# Recognition of an Archaeal HEAT Repeat Protein by a Helical Minibinder

The target was an archaeal protein containing a HEAT repeat domain, a fold built from stacked pairs of helices. Its binding site ran across several helices and adjoining loops, mixing nonpolar and charged side chains.

Target sequence: MIPEERIRTFHEMEKRYRMRDVEYFKKLTKHPDMTIRARATCILAEIGGRECIPVLAEVLLKDENPIVRHEASYSLGQLGFKDAIPYLVESVLNDPHFIVRHESAIALGVIGRKEAEEALMKALEDESQEVRDSALIALSNIAYCEQLFSGELDEEKLAFAKKTGG

Starting sequence of the 90-residue binder: MRRSTKKRVRKFNRRLKHIKKVSIDDLFEAFDIVMEALFDIFDDDGDDDDVDALSELLRIVRSLLRRNPDVRNSSAARHFFRIFRRFLRR

Predicted structure:
Amino acid sequence: MIPEERIRTFHEMEKRYRMRDVEYFKKLTKHPDMTIRARATCILAEIGGRECIPVLAEVLLKDENPIVRHEASYSLGQLGFKDAIPYLVESVLNDPHFIVRHESAIALGVIGRKEAEEALMKALEDESQEVRDSALIALSNIAYCEQLFSGELDEEKLAFAKKTGG
Amino acid sequence: MRRSTKKRVRKFNRRLKHIKKVSIDDLFEAFDIVMEALFDIFDDDGDDDDVDALSELLRIVRSLLRRNPDVRNSSAARHFFRIFRRFLRR
Repeated sequence: MIPEERIRTFHEMEKRYRMRDVEYFKKLTKHPDMTIRARATCILAEIGGRECIPVLAEVLLKDENPIVRHEASYSLGQLGFKDAIPYLVESVLNDPHFIVRHESAIALGVIGRKEAEEALMKALEDESQEVRDSALIALSNIAYCEQLFSGELDEEKLAFAKKTGG
Repeated sequence: MRRSTKKRVRKFNRRLKHIKKVSIDDLFEAFDIVMEALFDIFDDDGDDDDVDALSELLRIVRSLLRRNPDVRNSSAARHFFRIFRRFLRR
């Protein structure tokens, strides 16, 4: 049975989400309950912006729960800013769990910048087939995005395409 | 998956089979149960029966949400399936 306090927190989260209260959810990424942390991480990608990258990076690199770390990788890819690349590179190369490494590889591909290429090439030798497959797809996405970017696609269109393609 | 977690999942699945629609509180409980179960599976290698039980839980919740549009349309329902569906498709 869910403790009464957890139920109240979930209801408060619904209210704060409707208010788009980004600061509330940033605080919840430090909550002791893993389910609350996972939801907060997911919400920050939806209602937060570039300013959330440091908080999401901390979740990605330090949360004890691989499901929560996985959600942080997904969220950073959804935001689509190159600022996240160093954190996702650390994750794809060093996270102990393959589900996080694989999602970080996908996120790097969604961001679609050449800066991630070296790390993704290393990930092609990952022990996990799922990570290797994700790295290959991400490298293909980066090559596609580099062609579009060098072909004079404005940054607004490129950012929109990456967000809706993710 | 730990024995206590398996018991919790089975009990919740049995309860879901006897209700007409899921409330928002039921969805919050499902959220917690699935998080605990997946963490156990990753930490202690679950078997096919564990994954099947969670997949059944998700299917029942989705079916019951059709009968409660307010809950179905909530951010909680959207986040529930976004987070958990990816782990159970394999």

The binder addressed the site with helices 2 and 5. All structures and effects on binding described here were computed, not measured. Each mutant was compared with its parent, the best design up to that point. Residues belong to the binder unless assigned to the target.

## Glu36Asp

Glu36, in helix 2, only grazed the target's Met34. Shortening it to aspartate was predicted to leave binding essentially unchanged. Asp36 kept both the charge and the glancing contact, so length probably mattered little at this peripheral position. The parent was retained.

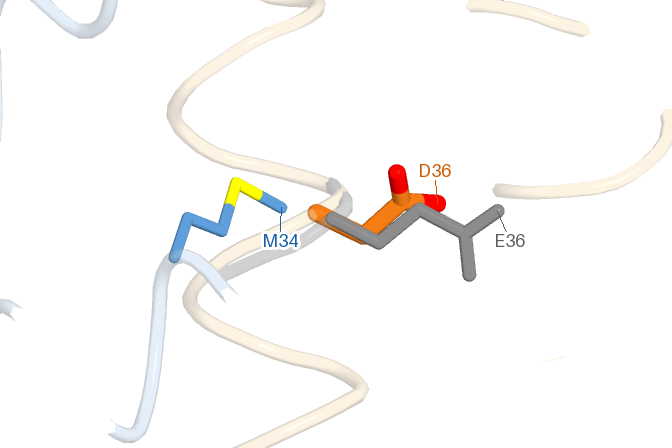
Glu36Asp beside target Met34, with the old side chain gray, the new one orange and target residues blue. Each close-up shows one of several predicted models, with close polar atoms joined by dashes; the text follows the consensus of the predictions, so the two can differ.

## Asp32Leu

Asp32, in helix 2, lay against the target's Ile2 and formed a salt bridge with its Arg6, although its Asp33 placed a like charge nearby. Leucine was predicted to weaken binding and was dropped. It packed against target Arg6 and Thr35, but the salt bridge was apparently worth more than relief from the repulsion.

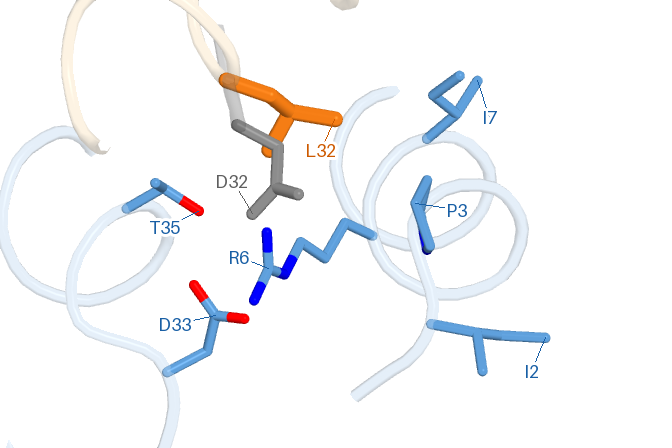
Asp32Leu with target Ile2, Pro3, Arg6, Ile7, Asp33 and Thr35.

## Arg82Glu

Arg82, in helix 5, rested on the target's Cys42 and Tyr74. Reversing its charge had no appreciable effect on predicted binding, and the parent stood. Glu82 made no lasting contact, while Arg90 gained a salt bridge with target Glu130, which may have offset the loss.

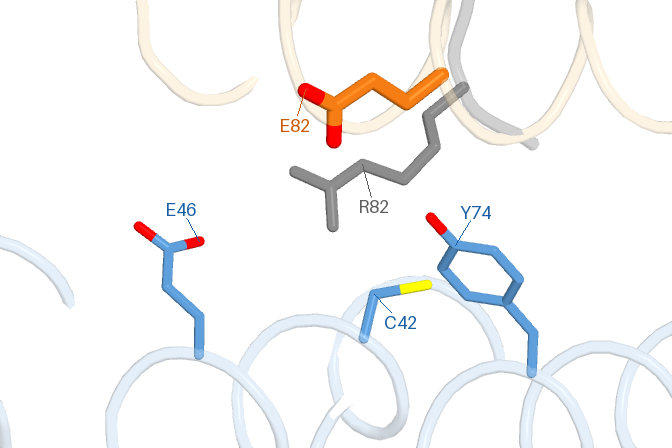
Arg82Glu with target Cys42, Glu46 and Tyr74.

## Phe28Ile

Phe28, in helix 2, packed against the target's Phe10 and His11. With isoleucine, predicted binding was about the same, so the substitution was not kept. Ile28 met target Arg6, Ile7 and Phe10, while Asp25 lost its hydrogen bond to target His11. An aromatic ring appeared dispensable here.

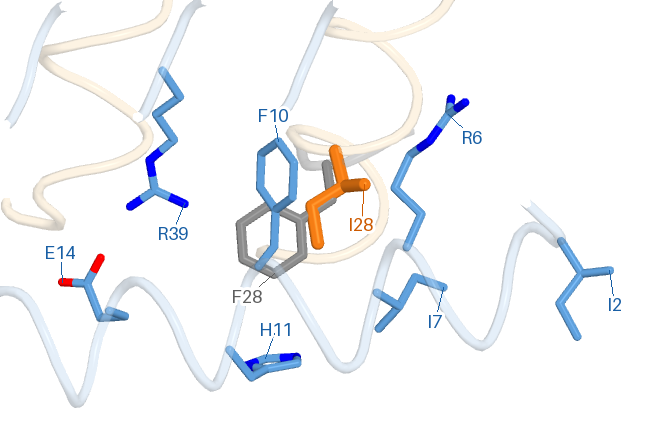
Phe28Ile with target Arg6, Ile7, Phe10, His11 and neighboring residues.

## Ser75Tyr

Ser75, in helix 5, hydrogen-bonded to the target's Glu14 and Arg39 and touched its Tyr17. Tyrosine was predicted to impair binding severely and was rejected. The ring reached target Tyr17, Ile43 and Glu46, but only a backbone hydrogen bond to target Glu14 remained. The added packing probably could not replace a small hydroxyl group placed between opposite charges.

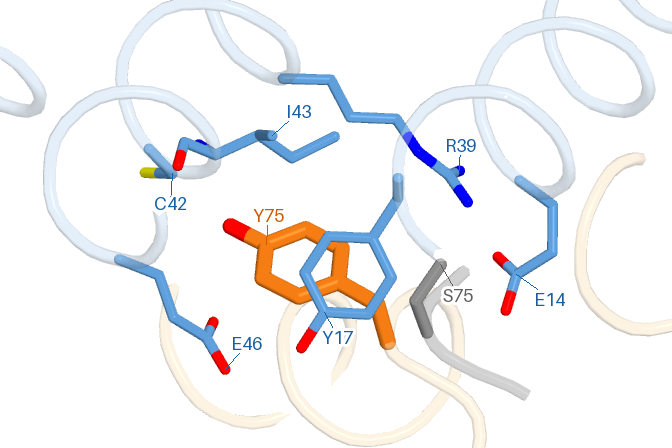
Ser75Tyr with target Glu14, Tyr17, Arg39, Ile43 and Glu46.

## Leu38His

Leu38, in helix 2, lay against the target's Ile67. The histidine mutant was predicted to bind more weakly and was set aside. His38 still touched that isoleucine, though Phe87 no longer did. A polar ring was presumably a poorer partner for the hydrocarbon surface.

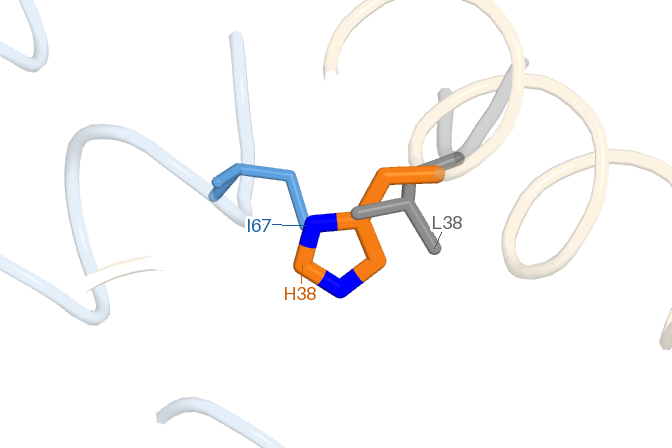
Leu38His beside target Ile67.

## Arg8Lys

Arg8, in helix 1, brushed the target's Met1 and Ile2. Lysine made little difference to predicted binding, and arginine stayed. Lys8 had no persistent target contact, consistent with a conservative exchange at the edge of the site.

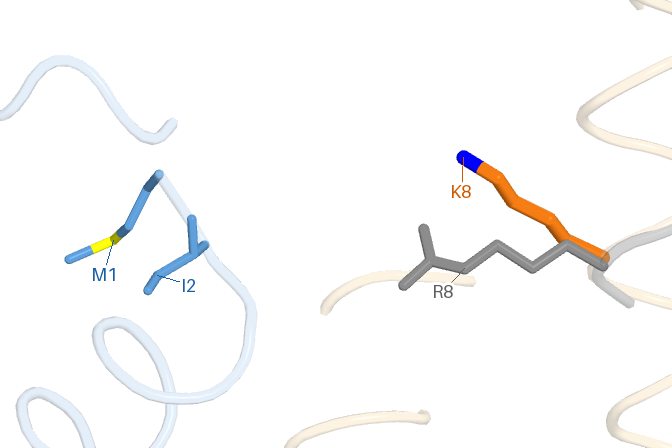
Arg8Lys near target Met1 and Ile2.

## Phe31Thr

Phe31, in helix 2, covered the target's Thr35 and Arg39. Threonine was predicted to weaken binding drastically and was discarded. The mutant could not be placed reliably on the target. A small polar residue probably left unfilled the space that the ring had occupied.

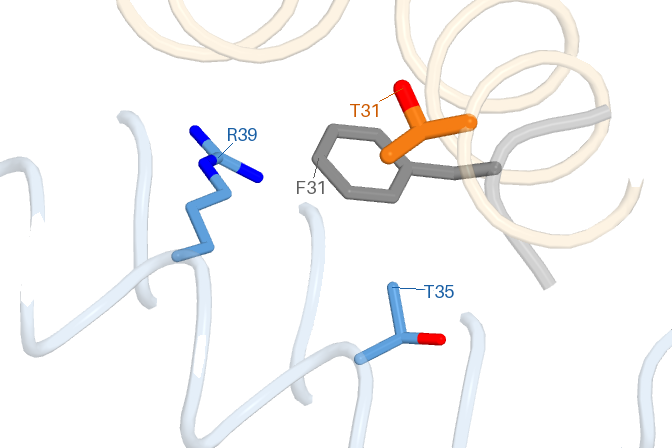
Phe31Thr with target Thr35 and Arg39.

## Leu88Tyr

Leu88, in helix 5, had no regular contact with the target. Tyrosine was predicted to improve binding, and this mutant became the parent. Tyr88 also stayed clear of the target, but its neighbors changed partners. Arg82 gained hydrogen bonds to the target's Ser75 and Gln78, and Arg85 formed a salt bridge with its Glu71, while Phe87 left target Ile67, His70 and Ile99. The benefit was probably indirect, through the seating of helix 5.

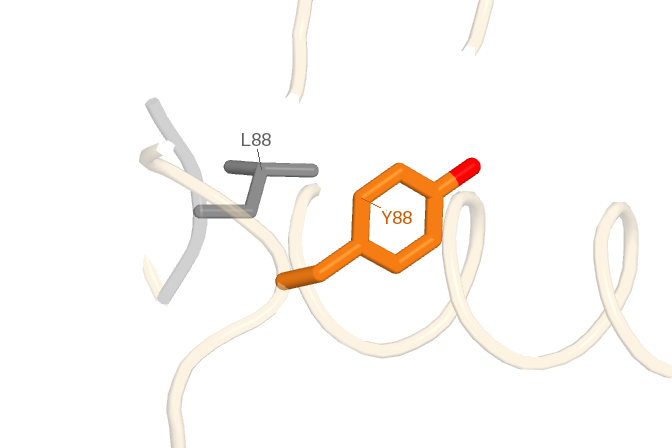
Leu88Tyr, with no target residue close enough to be drawn.

## Asp52Ala

Asp52 lay in helix 3, without a steady partner on the target. Alanine was predicted to strengthen binding and was carried forward alongside Tyr88. It made no contact either. Arg86 lost a hydrogen bond to target His102 and Arg8 approached the like-charged target Arg6, so the contacts did not explain the gain. Alanine's greater preference for helices may have contributed.

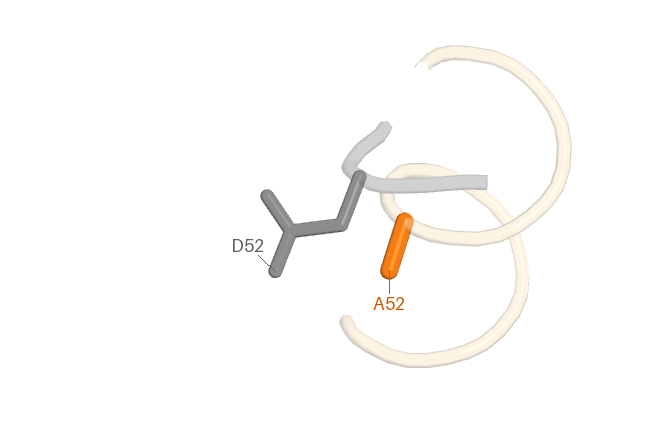
Asp52Ala, with no target residue within drawing range.

## Ala76Ser

Ala76, in helix 5, lightly touched the target's Glu14 and Arg39. Adding a hydroxyl group was predicted to impair binding, so alanine remained. Ser76 did form a hydrogen bond with target Glu14, but this may not have repaid the cost of taking polar groups out of water.

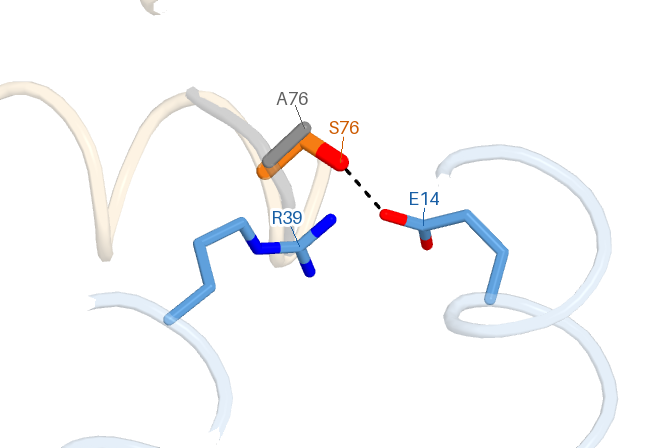
Ala76Ser with target Glu14 and Arg39.

## Leu38Lys

Leu38 still packed against the target's Ile67 in this parent. A steep fall in binding was predicted for lysine, which was not adopted. No dependable arrangement of the complex emerged. Together with the histidine mutant, this suggested a need for a nonpolar side chain, with a full charge especially costly.

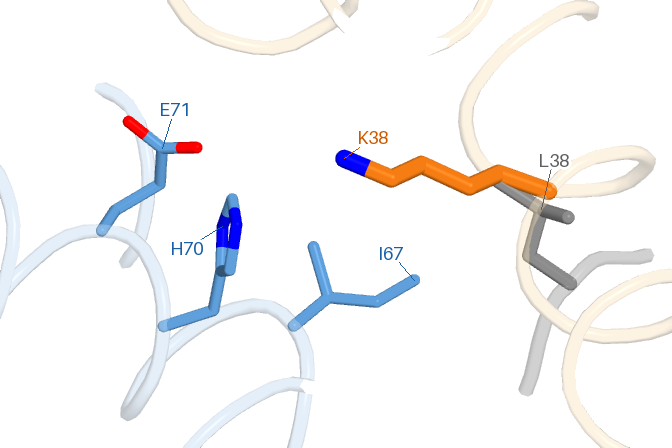
Leu38Lys with target Ile67, His70 and Glu71.

## Arg82Tyr

Besides resting on the target's Cys42 and Tyr74, Arg82 now formed a salt bridge with its Glu71 and hydrogen bonds with its Ser75 and Gln78. Tyrosine was predicted to weaken binding greatly and was rejected. It preserved the packing but lost the polar bonds, and the binder shifted on the target. Glutamate had been tolerated before those bonds formed, so the damage may have reflected their loss, the bulk of a rigid ring, or both.

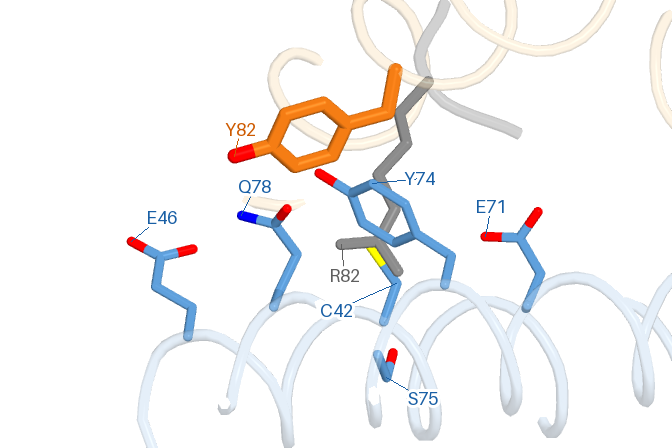
Arg82Tyr with target Cys42, Glu71, Tyr74, Ser75 and Gln78.

## Arg78Ala

Arg78, in helix 5, hydrogen-bonded to the target's Tyr17 and paired with its Glu46. Truncation to alanine was predicted to impair binding, and the parent was kept. Ala78 scarcely reached either partner, and His79 lost a hydrogen bond to target Arg39. Arginine's reach and charge probably helped secure this end of the helix.

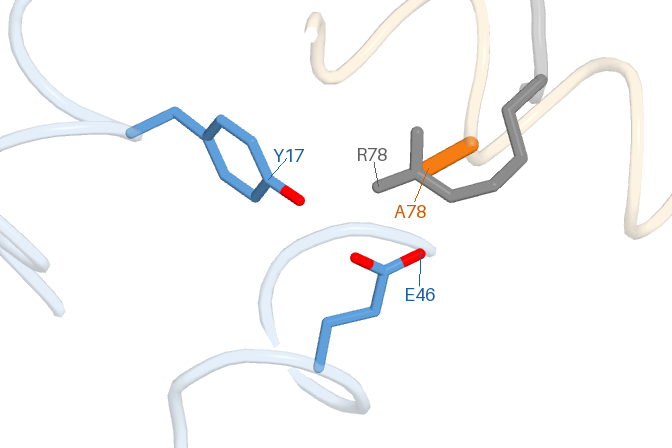
Arg78Ala with target Tyr17 and Glu46.

## Phe28Leu

In this parent, Phe28 contacted the target's Ile7, Phe10 and His11. Leucine was predicted to strengthen binding, giving a new parent. Leu28 settled against target Arg6 and Phe10, and Ile24 joined it on the latter. Asp25 exchanged its hydrogen bond to target His11 for a salt bridge with target Arg6. Leucine may have seated helix 2 better than the ring did. Isoleucine's neutral result could have reflected its different branching or its different parent.

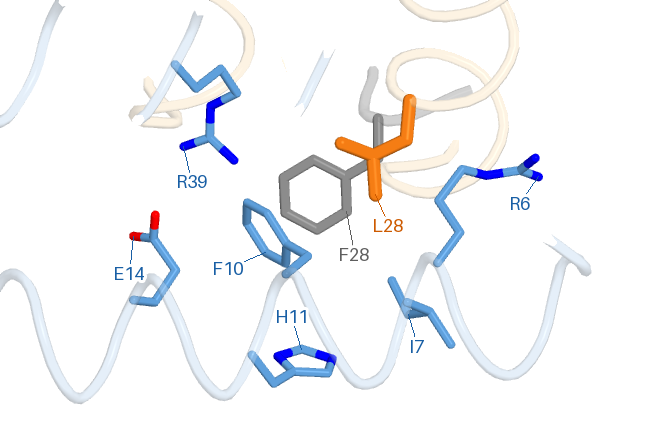
Phe28Leu with target Arg6, Ile7, Phe10, His11 and neighboring residues.

## Phe87Arg

Phe87, in helix 5, by now had no steady target contact. Arginine was predicted to impair binding sharply and was discarded. It found no stable partner either, but the binder moved, breaking the Asp25 salt bridge and parting Ile24 from target Phe10. The phenylalanine may have supported the binder's own packing, a role poorly suited to a charged residue.

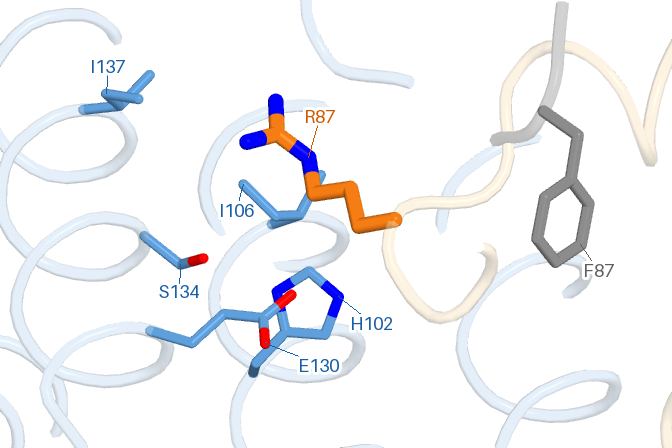
Phe87Arg, with the old binder laid onto the new pose, near target His102, Ile106, Glu130, Ser134 and Ile137.

## Ala76Ser in the Leu28 parent

Ala76 now skimmed the target's Phe10 and Arg39. Here serine was predicted to weaken binding substantially, and alanine was again retained. Ser76 packed against target Phe10 and hydrogen-bonded to target Glu14 and Arg39. However, Phe31 lost its contacts with target Thr35 and Arg39, and Met35 left target Ile67. The new bonds apparently came at the expense of more valuable packing.

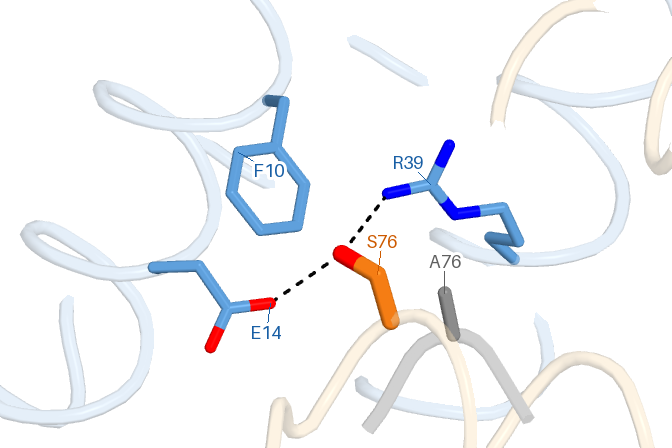
Ala76Ser with target Phe10, Glu14 and Arg39.

## Met35Leu

Met35, in helix 2, spanned the target's Met34, Thr35 and Ile67. A large loss of binding was predicted for leucine, which was not kept. Leu35 no longer reached target Ile67, while Phe39 parted from target Glu64 and Asn65, and Phe42 from target Pro66. Methionine's long, flexible chain probably fitted where a shorter, branched one could not.

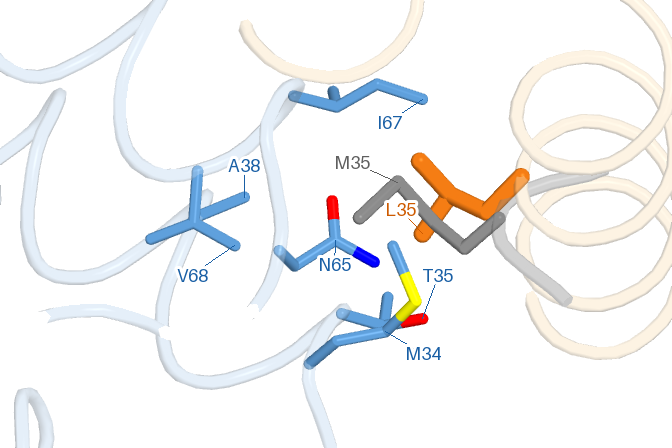
Met35Leu with target Met34, Thr35, Ala38, Asn65, Ile67 and Val68.

## What the target asked of a binder

The best design combined Leu88Tyr, Asp52Ala and Phe28Leu. It was predicted to bind far better than the starting design, with a confidently modelled interface.

Final sequence: MRRSTKKRVRKFNRRLKHIKKVSIDDLLEAFDIVMEALFDIFDDDGDDDDVAALSELLRIVRSLLRRNPDVRNSSAARHFFRIFRRFYRR

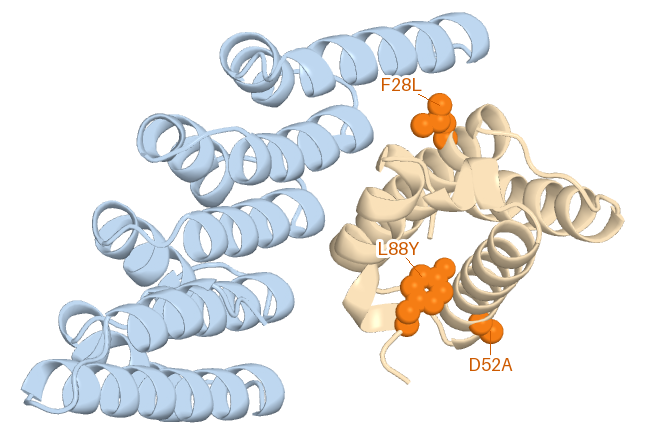
The final complex, with the target pale blue, the binder pale orange and side chains that differ from the start as orange spheres.

On helix 2, the predictions favored a nonpolar face: leucine at 28 against target Phe10, phenylalanine at 31 over target Thr35 and Arg39, and methionine at 35 and leucine at 38 against target Ile67. Phe39 and Phe42 extended this face but were never varied. At its edge, Asp25 and Asp32 paired with target Arg6.

On helix 5, they favored small residues near target Glu14 and Arg39, namely serine at 75 and alanine at 76. Long basic side chains suited the acidic surface beyond, where Arg78 met target Glu46, and Arg82 and the untested Arg85 met target Glu71. Tyr88, Ala52 and Phe87 were preferred without making steady target contacts.

The predictions argued against polar residues at 31 and 38, leucine at 32 or 35, tyrosine at 75 or 82, serine at 76, alanine at 78 and arginine at 87. A new hydrogen bond or added packing did not by itself improve predicted binding, and preserving the fit of the surrounding interface appeared to matter more.